# Reviewing a minibinder for a MoaD/ThiS family protein

A tryptophan, the only one in the chain, marked one strand of the target, a MoaD/ThiS family protein from Thermodesulfobacteriota. The starting design was a helical minibinder of 73 residues.

Target sequence: MAVTVAFHGFPEVRRAAGTTAFRLEPDPPTLGALLEALRERGVPVGERLLSPEGHIQDTVQVIRNGEEWLARDRPDTPLRPGDEITFLFMMAGG

Starting design: DIAEYKKALERLEKALEESGGDNPELRKLTKIYGNLFNKYVKAQKNGASPAKIRLLASRLSKLLPVVEEVAAQ

All structures and binding effects described here were predicted by computation, and none was measured in a laboratory. Each step changed the binder and was compared with the baseline, the best design up to that point.

## The two interface helices

Step 1 changed glutamate 25 to glutamine and asparagine 35 to aspartate, both on helix 2. Their original contacts were unknown, because the starting design could not be placed reliably on the target. The predicted grip loosened. The variant could not be placed either, leaving no structural explanation.

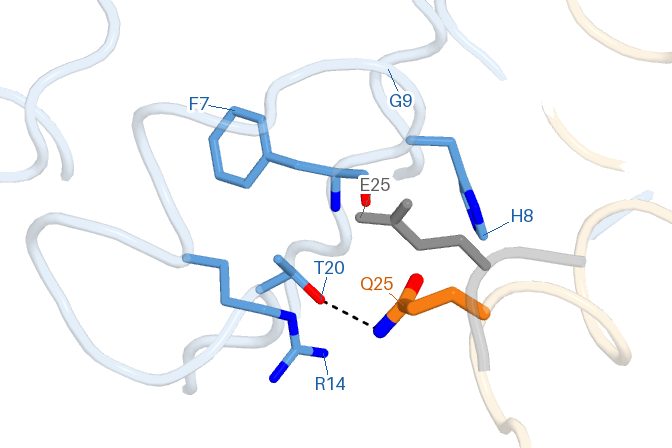
Glutamate 25 to glutamine near target His8, Arg14 and Thr20, with the old side chain in gray, the new one in orange and target residues in blue. Each close-up shows one of several predicted models, with close polar atoms joined by dashes; the text counts only contacts that most of the models share.

Step 2 changed isoleucine 32 to leucine on the same helix, again without known contacts. The computed verdict was impairment. The placement remained uncertain, though side-chain shape may have mattered, since the two residues differ only in branching.

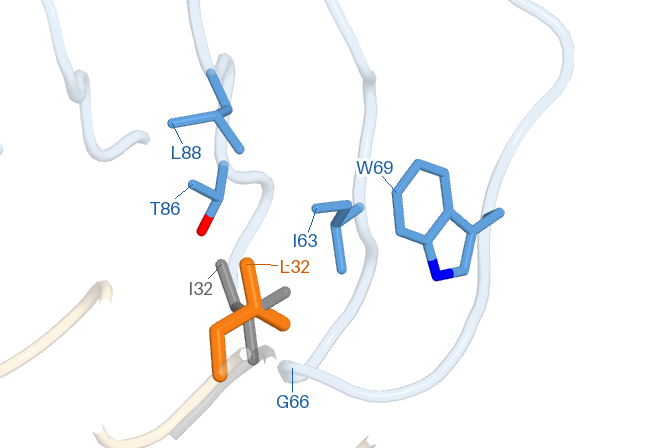
Isoleucine 32 to leucine near target Ile63, Gly66 and Thr86.

Step 3 changed valine 66 to histidine on helix 3, where the valine had no established partner. The baseline was outperformed in the prediction, and the change was kept. The binder now had a credible position, with its His66 hydrogen-bonded to target His8. The longer, ringed side chain perhaps reached a surface that valine could not.

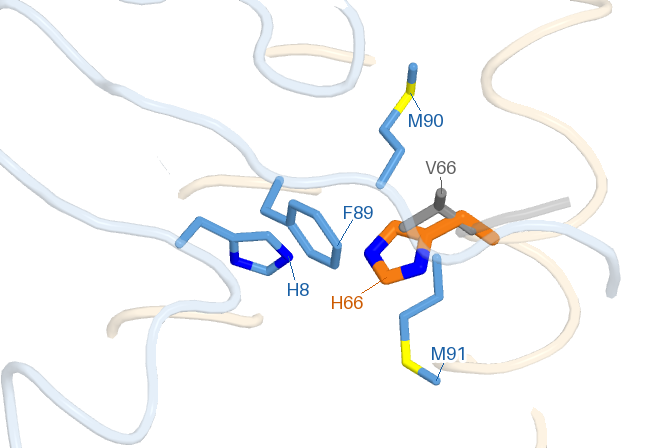
Valine 66 to histidine near target His8, Phe89 and Met90.

## The strand face around target Glu84

Step 4 changed lysine 28 to arginine on helix 2. The lysine had formed a salt bridge with target Glu84 and rested against Thr86. The modelled hold was stronger, and the variant became the baseline. Arginine kept the bridge and lay against target Ala6 and Glu84, while binder Glu25, Ile32 and Asn35 gained contacts with target Thr20, Thr86 and Glu67, respectively. Its broad, flat guanidinium group probably seated the helix better.

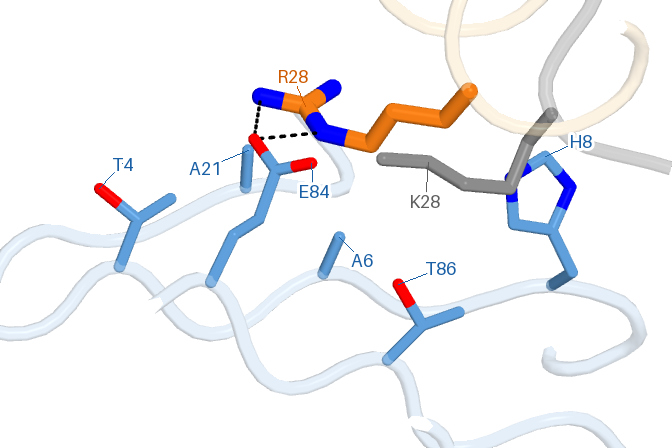
Lysine 28 to arginine near target Ala6, Glu84 and Thr86.

Step 5 returned arginine 28 to lysine and changed lysine 62 to valine on helix 3. The arginine had engaged target Ala6 and Glu84, and the lysine had leaned on Met90. The variant was predicted to bind more loosely. The salt bridge and Met90 contact survived, but binder Lys31 lost target Gly66 and binder Ile32 lost target Thr86. This resembled step 4 in reverse, although the valine may have contributed.

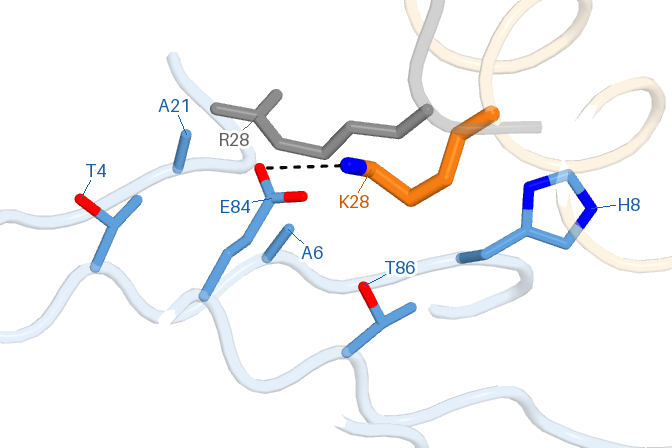
Arginine 28 to lysine near target Ala6, Glu84 and Thr86.

## Target His8 and its neighbours

Step 6 changed histidine 66 to phenylalanine. In this baseline, the histidine only grazed target His8 and Met91. The predicted grip stayed about the same, and histidine was retained. Phenylalanine brushed target Phe89, and binder Glu25 gained a backbone hydrogen bond with target His8. At this stage, either ring seemed adequate.

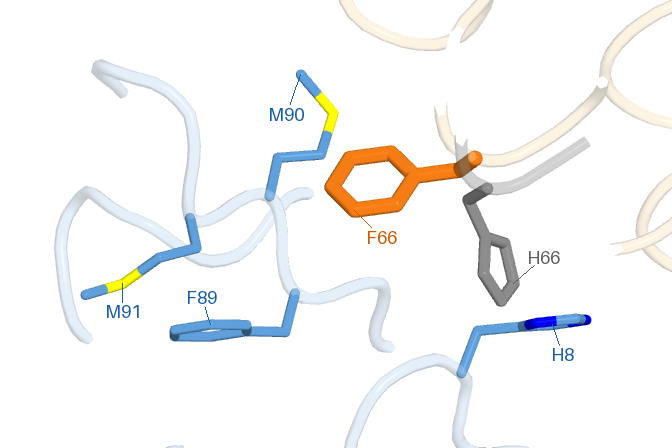
Histidine 66 to phenylalanine near target His8, Phe89 and Met91.

Step 7 changed arginine 28 to leucine and leucine 29 to glutamine. The arginine had bridged to target Glu84, and the leucine had lightly touched His8. The computed verdict was severe impairment. No dependable placement remained. Losing the charge was a plausible cause, but could not be separated from making its neighbour polar.

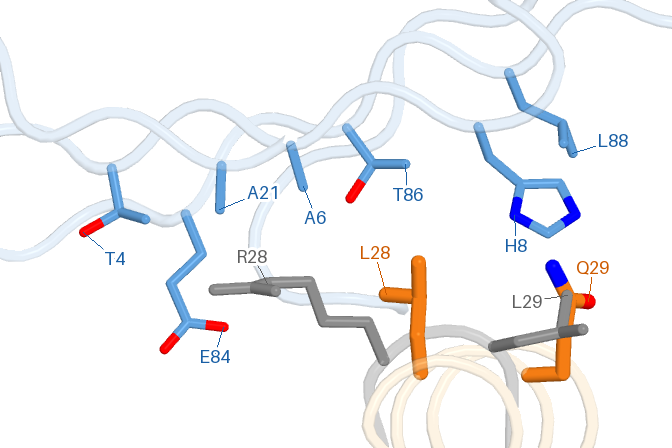
Arginine 28 to leucine and leucine 29 to glutamine near target Ala6, His8 and Glu84.

Step 8 changed arginine 28 to isoleucine and asparagine 35 to lysine. The arginine had paired with target Glu84, while the asparagine had hydrogen-bonded to the backbone of target Gly66 and rested on Glu67. The baseline remained the better predicted binder. Isoleucine lay on target Thr86, and binder Lys35 and Lys31 formed salt bridges with target Glu67 and Glu84, respectively. These apparently did not make up for the losses, which included hydrogen bonds to target Thr20 and the backbones of Gly66 and Glu67.

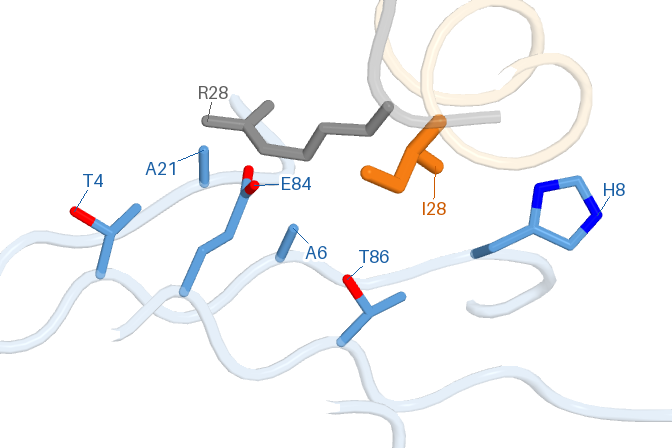
Arginine 28 to isoleucine near target Ala6, Glu84 and Thr86.

## Target Met90 and Trp69

Step 9 changed lysine 62 to glycine, removing a side chain that had pressed against target Met90. The modelled hold was much stronger, and glycine was carried forward. It scarcely met Met90, but binder His66 now packed against target Leu88 and hydrogen-bonded to the Phe89 backbone. Binder Glu25 settled against target His8 and gave up its bond to Thr20. Removing bulk probably let helix 3 sit closer, outweighing glycine's usual cost to a helix.

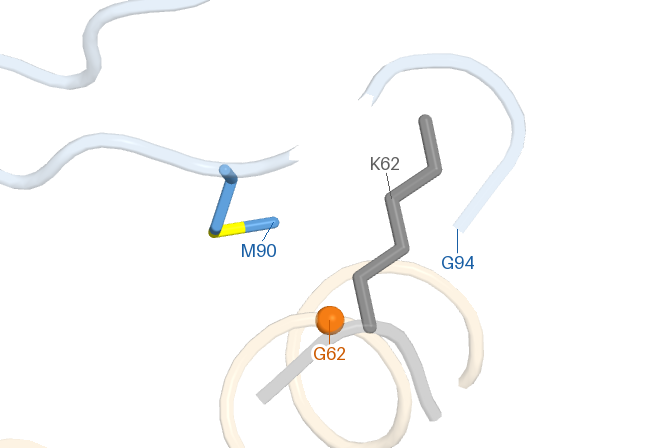
Lysine 62 to glycine near target Met90 and Gly94.

Step 10 changed arginine 59 to histidine on helix 3, where arginine had lain against target Trp69. The variant was expected to bind far more loosely. Histidine still touched the tryptophan, but binder His66 lost its packing against target His8. A long, positive side chain may have suited the electron-rich indole better than a short, mostly neutral ring.

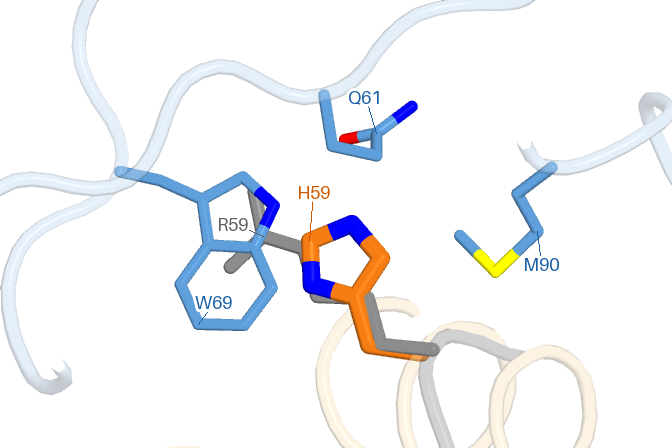
Arginine 59 to histidine near target Gln61, Trp69 and Met90.

## Helix 2 across the sheet and the Asn65–Gly66 turn

Step 11 changed leucine 29 to lysine, lysine 31 to methionine and valine 70 to leucine. Binder Leu29 and Val70 had skimmed target His8, while binder Lys31 had hydrogen-bonded to the backbone of target Asn65 and rested on Gly66. The predicted grip loosened greatly. The complex became too uncertain to read. Methionine could not donate lysine's hydrogen bond, but no single change could be blamed.

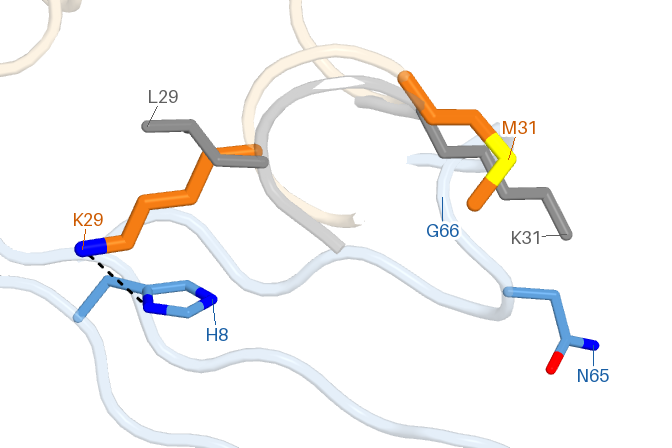
Lysine 31 to methionine and leucine 29 to lysine near target His8, Asn65 and Gly66.

Step 12 changed arginine 28 to threonine and serine 61 to asparagine. The arginine had engaged target Ala6 and Glu84, whereas the serine, on helix 3, had no lasting partner. The computed verdict was a large impairment. Threonine only brushed target Thr86, Asn61 of the binder made no consistent contact, and binder His66 lost its packing on target His8. The missing salt bridge was the likelier cause, though the changes were not separated.

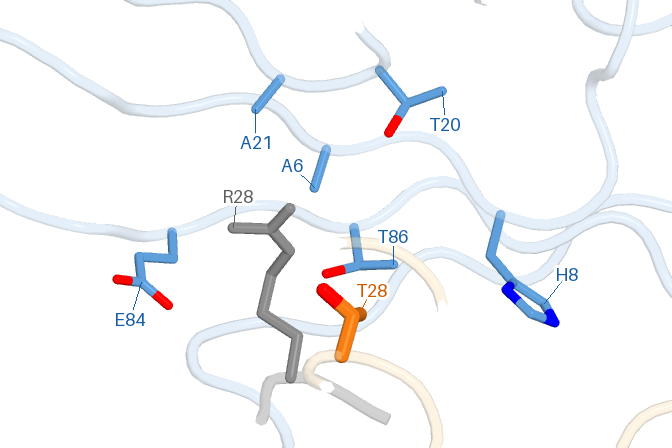
Arginine 28 to threonine near target Ala6, Glu84 and Thr86.

Step 13 changed leucine 29 to phenylalanine, serine 61 to proline and leucine 63 to arginine. Binder Leu29 had grazed target His8, Ser61 had no regular partner, and binder Leu63 had nestled against target Leu88 and Met90. The baseline was by far the better predicted binder. The variant had no trustworthy placement. Crowding by the ring, proline within a helix and charge on a hydrophobic patch were all possible causes.

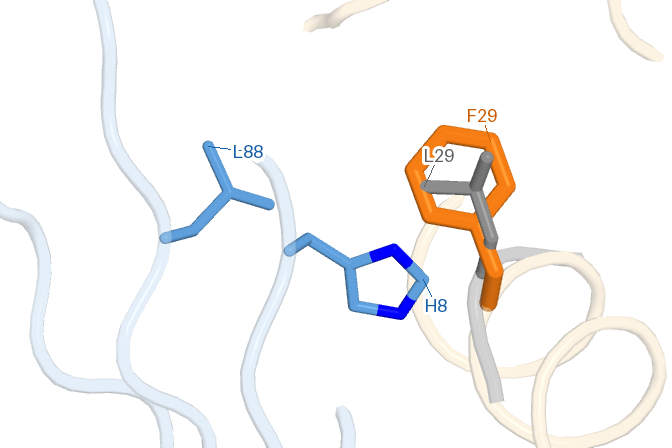
Leucine 29 to phenylalanine near target His8 and Leu88, with the variant laid onto the earlier design's pose.

Step 14 changed arginine 28 to glutamate, reversing the charge that had paired with target Glu84. The modelled hold was much weaker. Glutamate hydrogen-bonded to target Thr86, but the salt bridge was gone and binder His66 lost target Leu88. This isolated change supported a preference for positive charge here, probably compounded by repulsion between the two carboxylates.

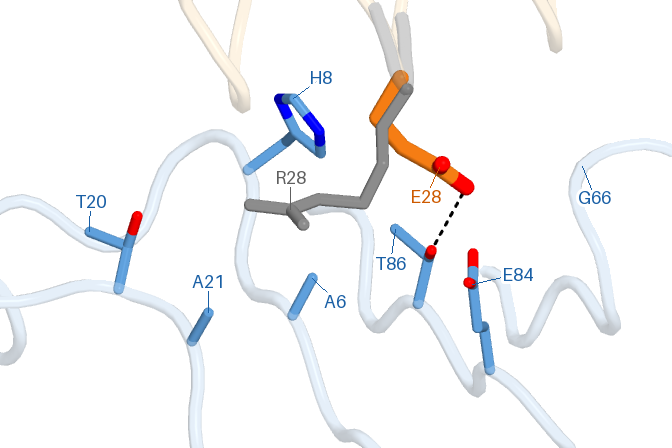
Arginine 28 to glutamate near target Ala6, Glu84 and Thr86.

Step 15 changed isoleucine 32 to alanine. The isoleucine had fitted among target Ile63, Gly66 and Thr86. The variant was predicted to bind far more loosely. Alanine reached only Gly66, and new contacts from binder Pro65 and His66 to target Met91 did not compensate. Together with step 2, this suggested that both the bulk and the branching of isoleucine mattered.

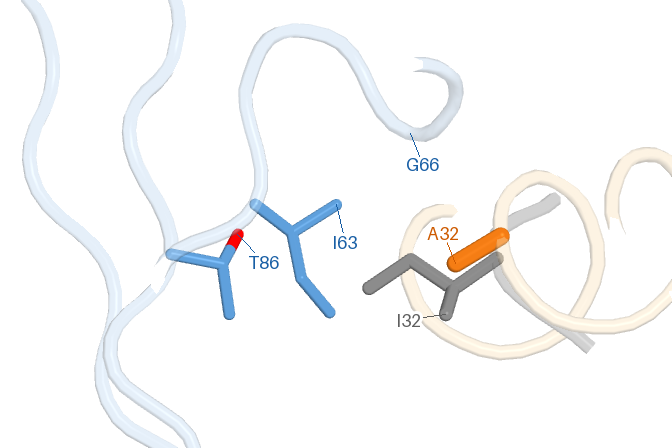
Isoleucine 32 to alanine near target Ile63, Gly66 and Thr86.

## The rim and outer surface

Step 16 changed serine 61 to threonine, at a position without persistent target contact. The predicted grip was essentially unchanged, so serine stayed. Threonine also found no partner, which probably explained the tolerance. Binder His66 lost its packing on target His8 here too, so that loss alone was unlikely to explain steps 10 and 12.

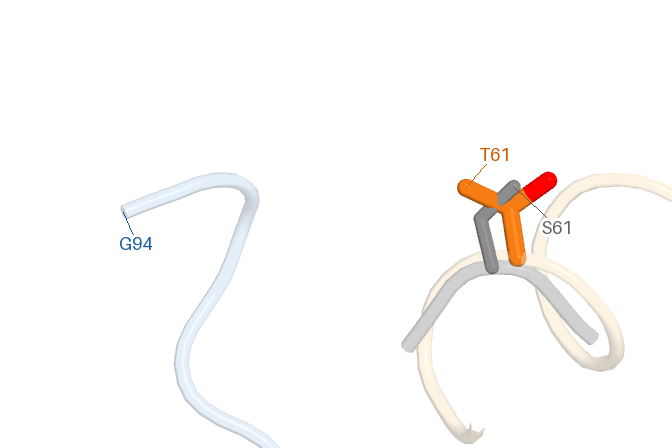
Serine 61 to threonine near target Gly94.

Step 17 changed glutamate 25 to aspartate and leucine 36 to valine on helix 2. The glutamate had rested on target His8 and bridged to Arg14, and the leucine had touched Trp69. The computed verdict was improvement, and both changes were kept. The shorter residues preserved those contacts, and aspartate added a hydrogen bond to target Thr20. Binder Arg28 gained one to target His8, while binder Lys39 lost one to the target Glu67 backbone. A closer fit was plausible, but neither change could be credited alone.

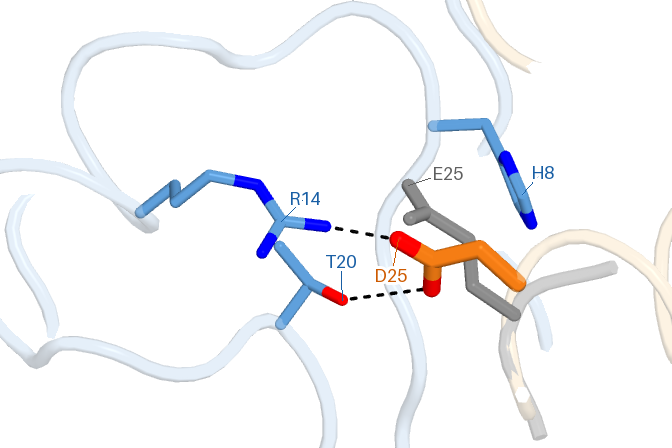
Glutamate 25 to aspartate near target His8, Arg14 and Thr20.

Step 18 changed lysine 7 to arginine and glutamate 13 to glutamine on helix 1, and alanine 71 to isoleucine on helix 3. None of the old residues had touched the target consistently. The baseline was outperformed in the prediction, and all three were adopted. The replacements also stayed clear of the target, but binder Gln73 gained a hydrogen bond to target Arg14. Any effect was presumably indirect, and the contacts did not reveal its source.

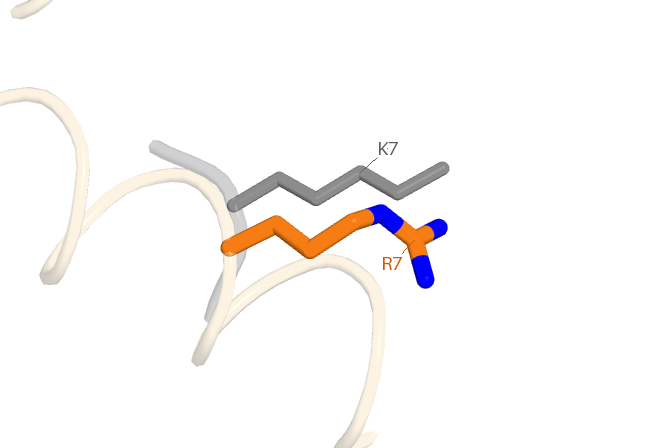
Lysine 7 to arginine, with no target residue close enough to be drawn.

## What the predictions favored

The step 18 design was the best overall. It carried the changes from steps 3, 4, 9, 17 and 18, had a confidently modelled interface and was predicted to bind far better than the start.

Final design: DIAEYKRALERLQKALEESGGDNPDLRRLTKIYGNVFNKYVKAQKNGASPAKIRLLASRLSGLLPHVEEVIAQ

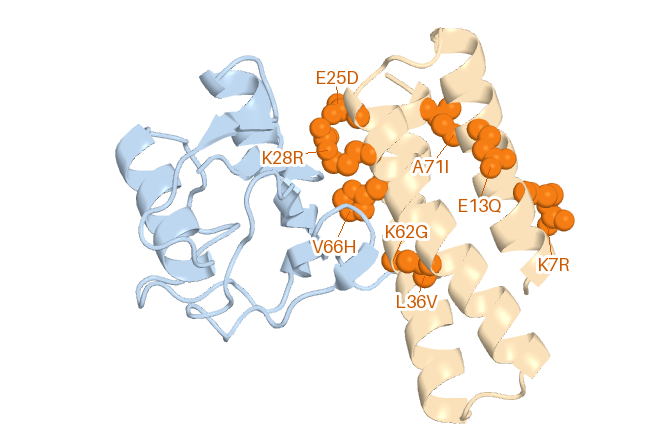
The final complex, with the target in pale blue, the binder in pale orange and side chains that differ from the start as orange spheres.

On helix 2, the predictions favored arginine at binder position 28, paired with target Glu84, and isoleucine at 32, set among target Ile63, Gly66 and Thr86. The best design also placed a short acid at 25 beside target Arg14 and Thr20, leucine at 29 against His8 and valine at 36 against Trp69. Polar residues at binder positions 31, 35 and 39 engaged target Asn65 through Glu67. None of these supporting positions was tested alone.

On helix 3, the predictions favored arginine at 59 against target Trp69, glycine at 62 beside Met90, and a ring at 66, with histidine reaching target His8, Leu88 and the Phe89 backbone. Binder Leu63 added hydrophobic contact with target Leu88. The clearest things to avoid were an acid at binder position 28, leucine or alanine at 32, histidine at 59 and a long side chain such as lysine at 62.